# Side-chain preferences of a minibinder against a JAB domain-containing protein

The site on this JAB domain-containing protein from Eubacteriales posed a mixed chemical problem: a binder had to cover aromatic and aliphatic side chains while accommodating the acidic groups beside them. All structures and effects described here were computed for the binding interface, not measured.

Target sequence: MSIIIKNKKTMIKIKDEVLNLISNYKQSKKEDYESGGILIGYETIDGNIIIEFATQPFPNDIRKKNSFERIDSKHNEFLDKLWKENGEIYMYVGEWHTHPEDYPKYSLKDKRNWKNISCNMSPYKEKYIHIIVGNKGIGIWIYETMSKRIYKIY

Starting 88-residue minibinder: DEARIQDVFNKMRELAIEEVRELVAEDLSDEEKIDKIRKAMRLVAQRGAYYAEMKYGDDFAMRNLGRIQELARELADKYVELFKASRQ

Co-folded model of the target and the binder:
């Protein structure tokens, strides 16, 4: 089963496998470090986004209780393999990370990171999906590259 | 490298054919199909730029983004014109 989330402009579909993977990294204990990874999928003609895979933390990522820095090359290696093996359709569509609170909100640090990602990674992408996993719920936001607006969609 | 950009363009032309073929078969009005052809070519530009980035790197994709977008506009005009002609 998948989560289908809509607003007036965009539908996002997230496969169960993605939700299960990212939920397994909840910071349920006080000592738990933040986790994160990339979201992988594609955009449809109507501008809808399908998220079919996510990566998890890898050994070279920098993990702290209050931050996650995705630097391990294995995130991109996984994406590259999916792209090559599946007709060159899968692409980076956003990122996920965890927060220790029950119902997550994005921070000023998150907002700066999301802006930096959009400026540095893919100038031809119109939107990026950002998921924050809390202990009792998740938050999902869209970052619009041209307007630089952030919309909470879930 | 001109050989590399021609590889990207060939990939874009393949994608354009696939997208148009699927759209023509849909049960939509002529105006809706024309709108979707233009949207599909915008998606082809996005996928072409991503193909260029994945295969030849970020700098290559950035240098050639204008040419990639230009081809997508040309493909949009081409397929809209062909669709209109097919309605006669």
């Amino acid at each position: 089963m998948s989560i289908i989330i809509k607003n007036k402009k965009t539908m996002i579909k997230i496969k169960d496998e993605v939700l299960n993977l990212i939920s397994n990294y909840k910071q349920s204990k006080k000592e738990d470090y933040e986790s994160g990874g990339i979201l992988i999928g594609y955009e449809t003609i109507d501008g809808n986004i399908i998220i079919e895979f996510a990566t998890q933390p890898f050994p070279n990522d920098i993990r702290k209780k209050n931050s996650f820095e995705r630097i391990d090359s294995k995130h991109n290696e996984f994406l590259d393999k999916l792209w090559k093996e599946n007709g060159e359709i899968y692409m980076y569509v956003g990122e996920w990370h965890t927060h220790p609170e029950d119902y997550p909100k994005y921070s000023l640090k998150d907002k700066r990171n999301w802006k930096n990602i959009s400026c540095n990674m893919s100038p031809y992408k119109e939107k990026y999906i950002h998921i924050i996993v809390g202990n009792k719920g998740i938050g999902i936001w869209i970052y619009e590259t041209m307007s630089k607006r952030i919309y909470k969609i879930y | 490298d001109e050989a590399r950009i021609q590889d990207v363009f060939n990939k874009m032309r393949e994608l354009a054919i696939e997208e148009v073929r699927e759209l023509v078969a849909e049960d939509l009005s002529d105006e809706e199909k024309i709108d979707k052809i233009r949207k599909a070519m915008r998606l082809v530009a996005q996928r072409g730029a991503y193909y260029a980035e994945m295969k030849y790197g970020d700098d290559f994709a950035m240098r050639n983004l204008g040419r990639i977008q230009e081809l997508a506009r040309e493909l949009a005009d081409k397929y809209v014109e062909l669709f209109k002609a097919s309605r006669q």

Binder helix 2 supplied most of the starting interface, reaching target Ile45, Trp83 and Tyr124, with helices 1 and 3 contributing alongside it. Each candidate was made from the running best and compared with it.

## The Pro123 loop and binder helix 1

Glu53→Gln + Lys55→Met + Asp58→Leu, around the junction of binder helices 2 and 3, was predicted to bind far better and became the running best. Gln53 kept the hydrogen bond to target Tyr124 and added others to Ser122 and the Met121 backbone. Met55 lay against target Trp83, which lysine had only grazed, and Leu58 met target Pro123, whereas aspartate had lacked a steady partner. Exchanging charges for neutral groups probably suited these ring surfaces, although no single replacement could be credited.

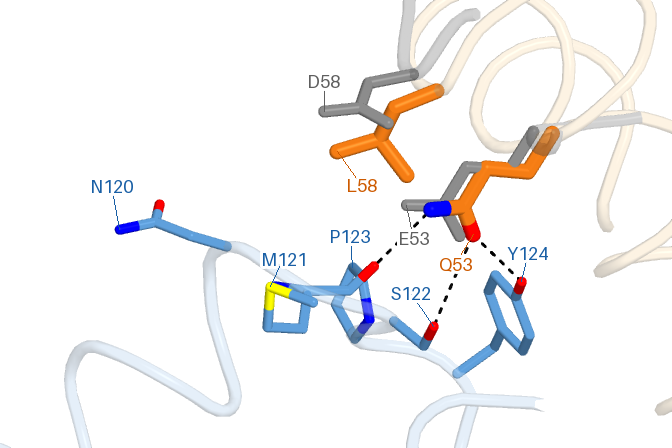
Glu53→Gln and Asp58→Leu beside target Met121, Ser122, Pro123 and Tyr124, with old side chains gray, new ones orange and target residues blue. Dashes in these pictures mark polar contacts in a single prediction; the text follows the consensus of the predictions, so the two can differ.

With Glu19→Leu in binder helix 1, predicted affinity increased, and the replacement was carried forward. Both side chains only brushed target Ile45, so the contacts did not explain the gain.

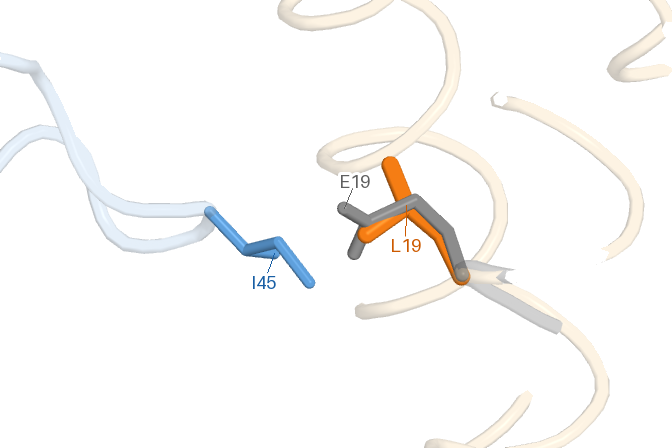
Glu19→Leu near target Ile45.

Lys11→Glu, also in helix 1, was predicted to be severely damaging. Lysine had formed a salt bridge with target Glu88, and the candidate could not be placed reliably on the target. Turning an attractive charge pair into a repulsive one was the likely cause.

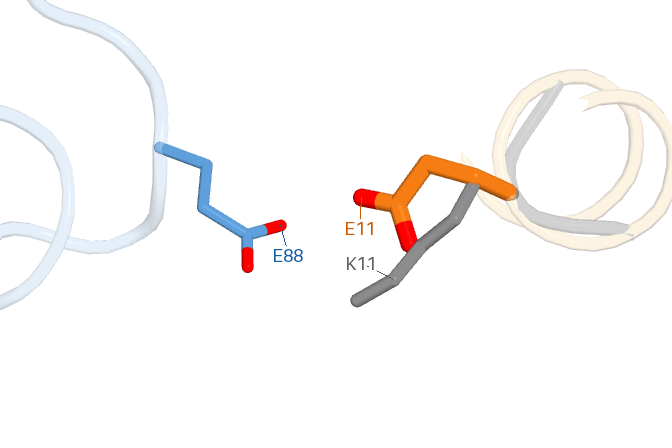
Lys11→Glu near target Glu88, overlaid on the earlier design's pose.

## The Trp83 helix and the Ile45 loop

Met54→Arg in binder helix 2 was predicted to be tolerated, without a gain, and was not retained. Arginine preserved methionine's contacts with target Asp80 and Trp83, adding a salt bridge to Asp80 and a hydrogen bond to Asn76. The cost of desolvating these groups, or the loss of binder Tyr50's hydrogen bond to the target Tyr92 backbone, may have offset the additions.

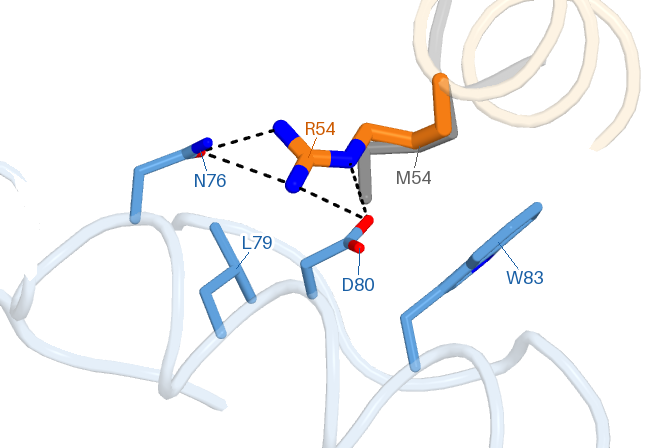
Met54→Arg among target Asn76, Leu79, Asp80 and Trp83.

At the next binder position, Met55→Leu left predicted affinity about the same, and methionine stayed. Either side chain rested against target Trp83, suggesting that the indole ring accepted more than one shape of nonpolar partner.

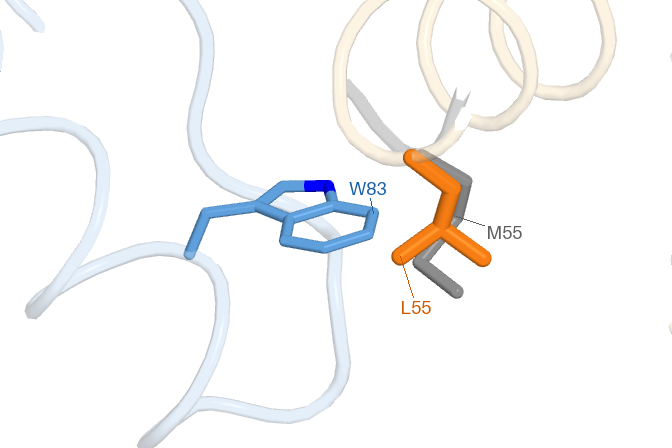
Met55→Leu beside target Trp83.

Ala40→Phe, earlier in helix 2, was predicted to impair binding. Phenylalanine still touched target Ile45, but binder Leu23 lost contact with that residue, binder Leu43 parted from target Glu43, and the salt bridge from binder Lys36 to target Asp46 disappeared. The ring probably wedged apart surfaces that a methyl group had allowed to meet.

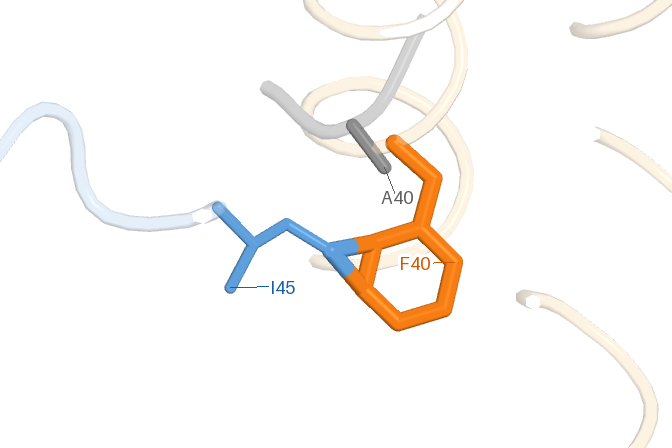
Ala40→Phe beside target Ile45.

## The surface around Tyr124 and Met91

The helix 2 combination Ala49→Asn + Gln53→Leu + Met54→Phe was predicted to bind far worse. No dependable bound arrangement emerged. Asparagine introduced a polar amide where alanine had met target Tyr124, leucine could not reproduce glutamine's side-chain hydrogen bonds, and phenylalanine replaced a flexible partner of target Asp80 and Trp83 with a rigid ring. Any of these could have contributed.

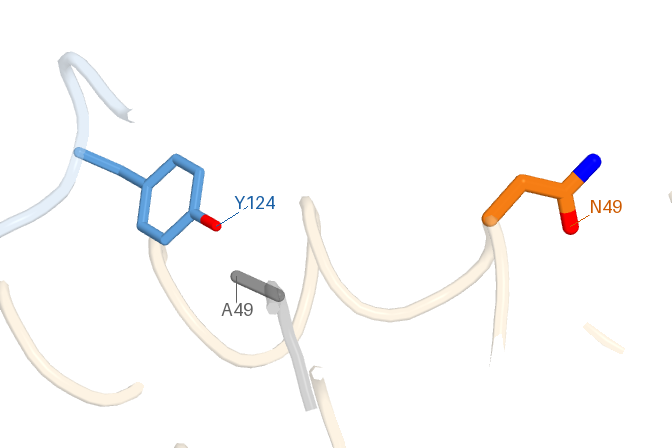
Ala49→Asn near target Tyr124, overlaid on the earlier design's pose.

After Gln46→Asn in the middle of helix 2, predicted affinity was essentially unchanged, and the running best stood. The shorter amide lost the hydrogen bond to target Glu43 and only skimmed Glu43 and Tyr124, which suggested that this bond had been worth little.

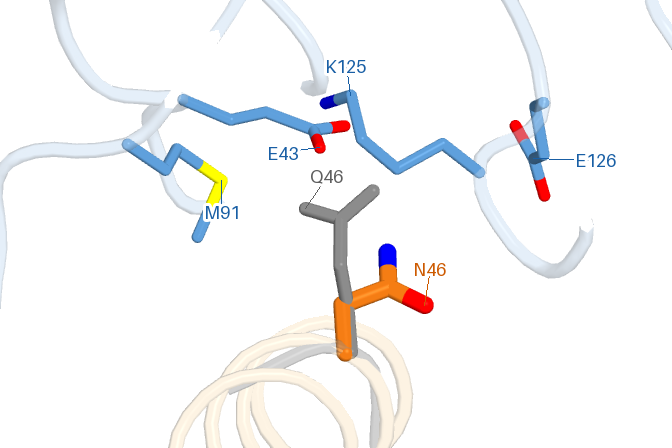
Gln46→Asn with target Glu43, Met91, Lys125 and Glu126.

With Arg47→Glu + Tyr51→Ala + Leu58→Met, spanning helices 2 and 3, the modelled interface deteriorated sharply. The original side chains had contacted the target at Ile89, at Trp83 and Glu88, and at Pro123, respectively, whereas the candidate's placement was uncertain. An added negative charge near the Glu88 loop and the removal of an aromatic ring were plausible causes, but neither was tested alone.

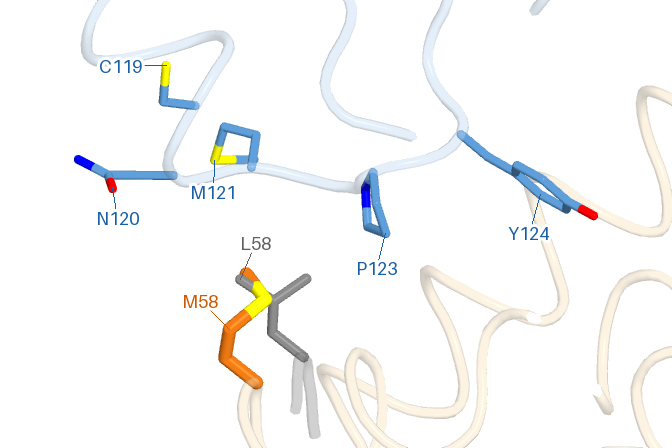
Leu58→Met with target Asn120, Met121, Pro123 and Tyr124.

Tyr50→Pro in helix 2 greatly decreased predicted affinity. Tyrosine had lain against target Trp83 and Met91 and hydrogen-bonded to the Tyr92 backbone, while its own backbone bonded to target Tyr124. The candidate yielded no convincing complex, perhaps because proline both removed the ring and disturbed the helix, having no amide hydrogen to donate.

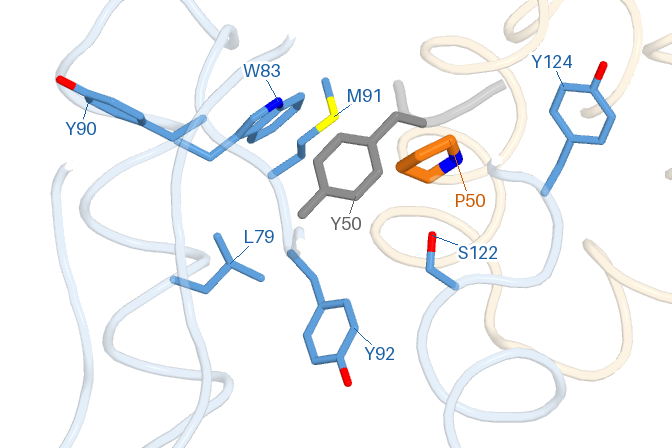
Tyr50→Pro among target Trp83, Met91, Tyr92 and Tyr124.

Gln53→Lys, near the end of helix 2, was predicted to bind about equally well and was not adopted. Lysine kept the hydrogen bond to the target Met121 backbone but exchanged those to Ser122 and Tyr124 for contact with Pro123. Binder Ala45 and Gln46 now met target Tyr124 as binder Ala49 left it, so rearranged packing may have compensated.

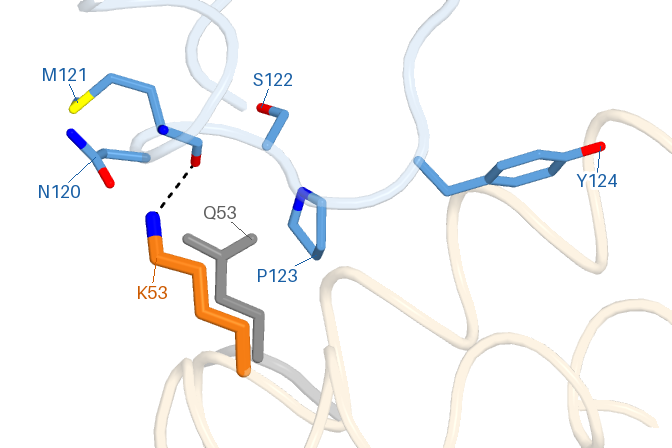
Gln53→Lys beside target Met121, Ser122, Pro123 and Tyr124.

Predicted affinity decreased with Lys39→Val + Ala49→Leu + Leu65→Met, in helices 2 and 3. Val39 engaged target Ile45 more closely than lysine had, but binder Ala40 lost its contact there. Leu49 remained against target Tyr124, while Met65 scarcely reached the ring that leucine had covered. The lost packing may have mattered, though the individual effects were unresolved.

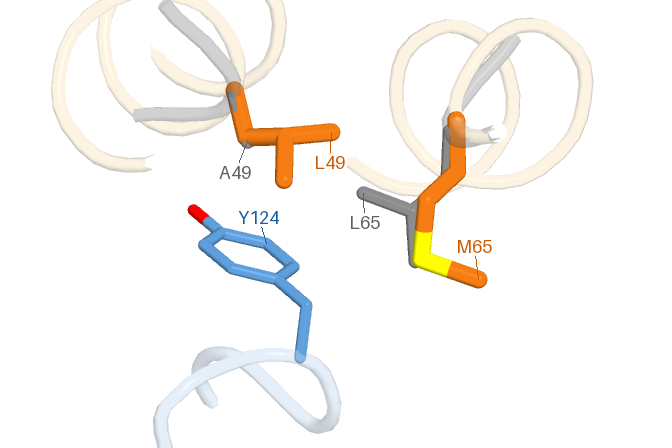
Ala49→Leu and Leu65→Met around target Tyr124.

## The Glu43 strand and neighbouring loops

Gln46→Leu in helix 2 was predicted to improve binding and entered the running best. Leucine traded the hydrogen bond to target Glu43 for packing against Glu43, Met91 and Tyr124. Elsewhere, binder Lys39 gained a salt bridge to target Asp46, and binder Tyr50 lost its bond to the target Tyr92 backbone. Despite the nearby carboxylate, this spot appeared to reward nonpolar coverage.

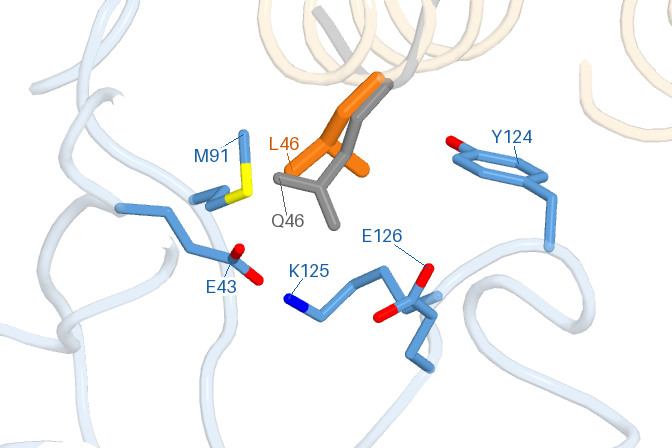
Gln46→Leu among target Glu43, Met91 and Tyr124.

At the same position, Leu46→Arg was predicted to bind worse. Arginine formed salt bridges with target Glu43 and Glu126 but gave up the contacts with Met91 and Tyr124, and binder Lys39 lost its pairing with target Asp46. The new charge pairs apparently did not repay these losses.

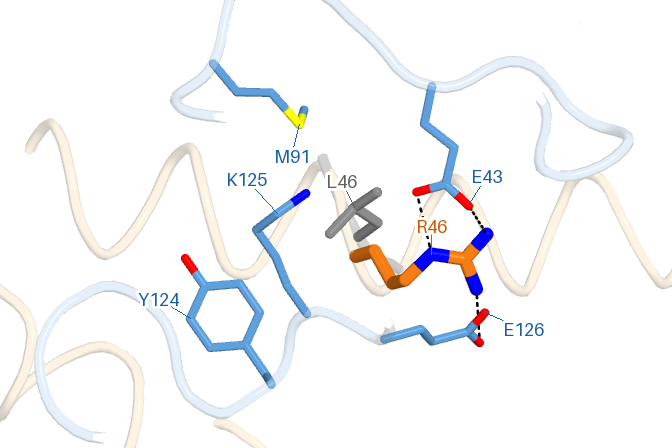
Leu46→Arg among target Glu43, Met91, Tyr124 and Glu126.

The adjacent replacement Arg47→Phe was predicted to be damaging. In the running best, arginine had hydrogen-bonded to the target Gly87 backbone and leaned on Ile89, whereas phenylalanine contacted Glu88 instead. A flexible, positively charged donor probably suited this acidic loop better than an aromatic ring.

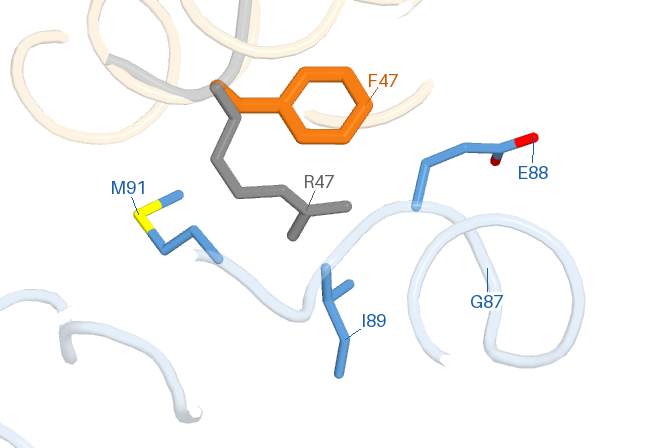
Arg47→Phe beside target Gly87, Glu88, Ile89 and Met91.

Leu58→Met alone, in helix 3, made little difference to predicted affinity, and leucine was kept. Both residues covered target Pro123. This tolerance pointed to positions 47 and 51 as the likelier sources of the earlier combination's loss, although the background now differed at position 46.

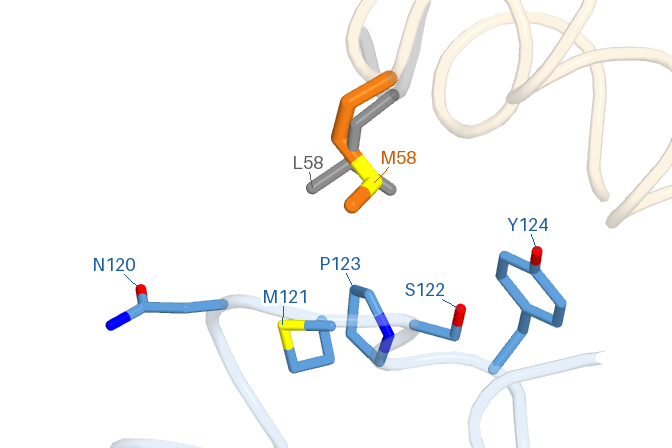
Leu58→Met beside target Met121, Ser122, Pro123 and Tyr124.

Ala49→Leu alone, in helix 2, was predicted to be roughly neutral and was not carried forward. Like alanine, leucine touched target Tyr124, but binder Met62 and Leu65 lost their contacts with that ring. The larger side chain seemed to displace existing packing rather than add to it.

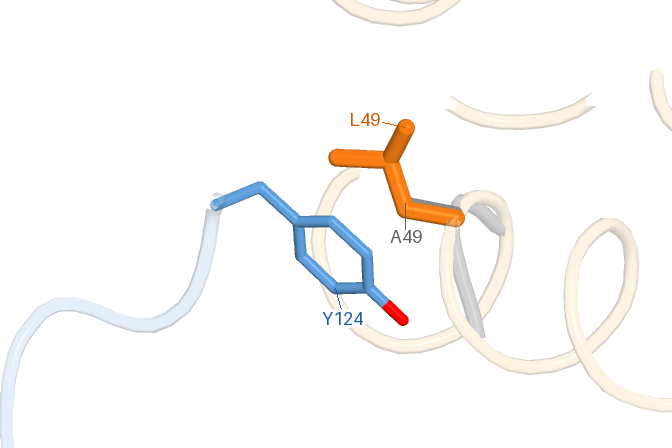
Ala49→Leu beside target Tyr124.

## The interface as a whole

The best design overall carried Glu19→Leu + Gln46→Leu + Glu53→Gln + Lys55→Met + Asp58→Leu. It was predicted to bind far better than the start, and its interface was modelled with confidence.

Final sequence: DEARIQDVFNKMRELAIELVRELVAEDLSDEEKIDKIRKAMRLVALRGAYYAQMMYGLDFAMRNLGRIQELARELADKYVELFKASRQ

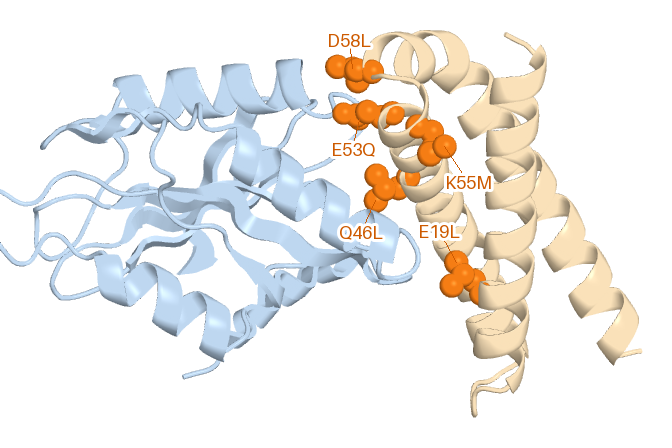
The final complex, with the target pale blue, the binder pale orange and side chains that differ from the start shown as orange spheres.

The predictions favored a largely nonpolar binder face. Tyr50, Tyr51, Met54 and Met55 surrounded target Trp83; Leu46, Ala49, Met62 and Leu65 met target Tyr124; and leucine or methionine at 58 covered target Pro123. Near target Ile45, they favored leucine at 19 and a small residue at 40. The preferred polar groups had specific partners: binder Lys11 with target Glu88, binder Arg47 with the target Gly87 backbone, and a donor at 53, glutamine or lysine, with the target Met121 backbone. Binder Lys36, Lys39 and Arg42 also paired with target acids, though none was varied alone.

Leucine at 49 or 55 and arginine at 54 were tolerated without predicted benefit. The predictions argued against an acid at 11, aromatic bulk at 40 or 47, proline at 50, and trading the nonpolar contacts at 46 for salt bridges.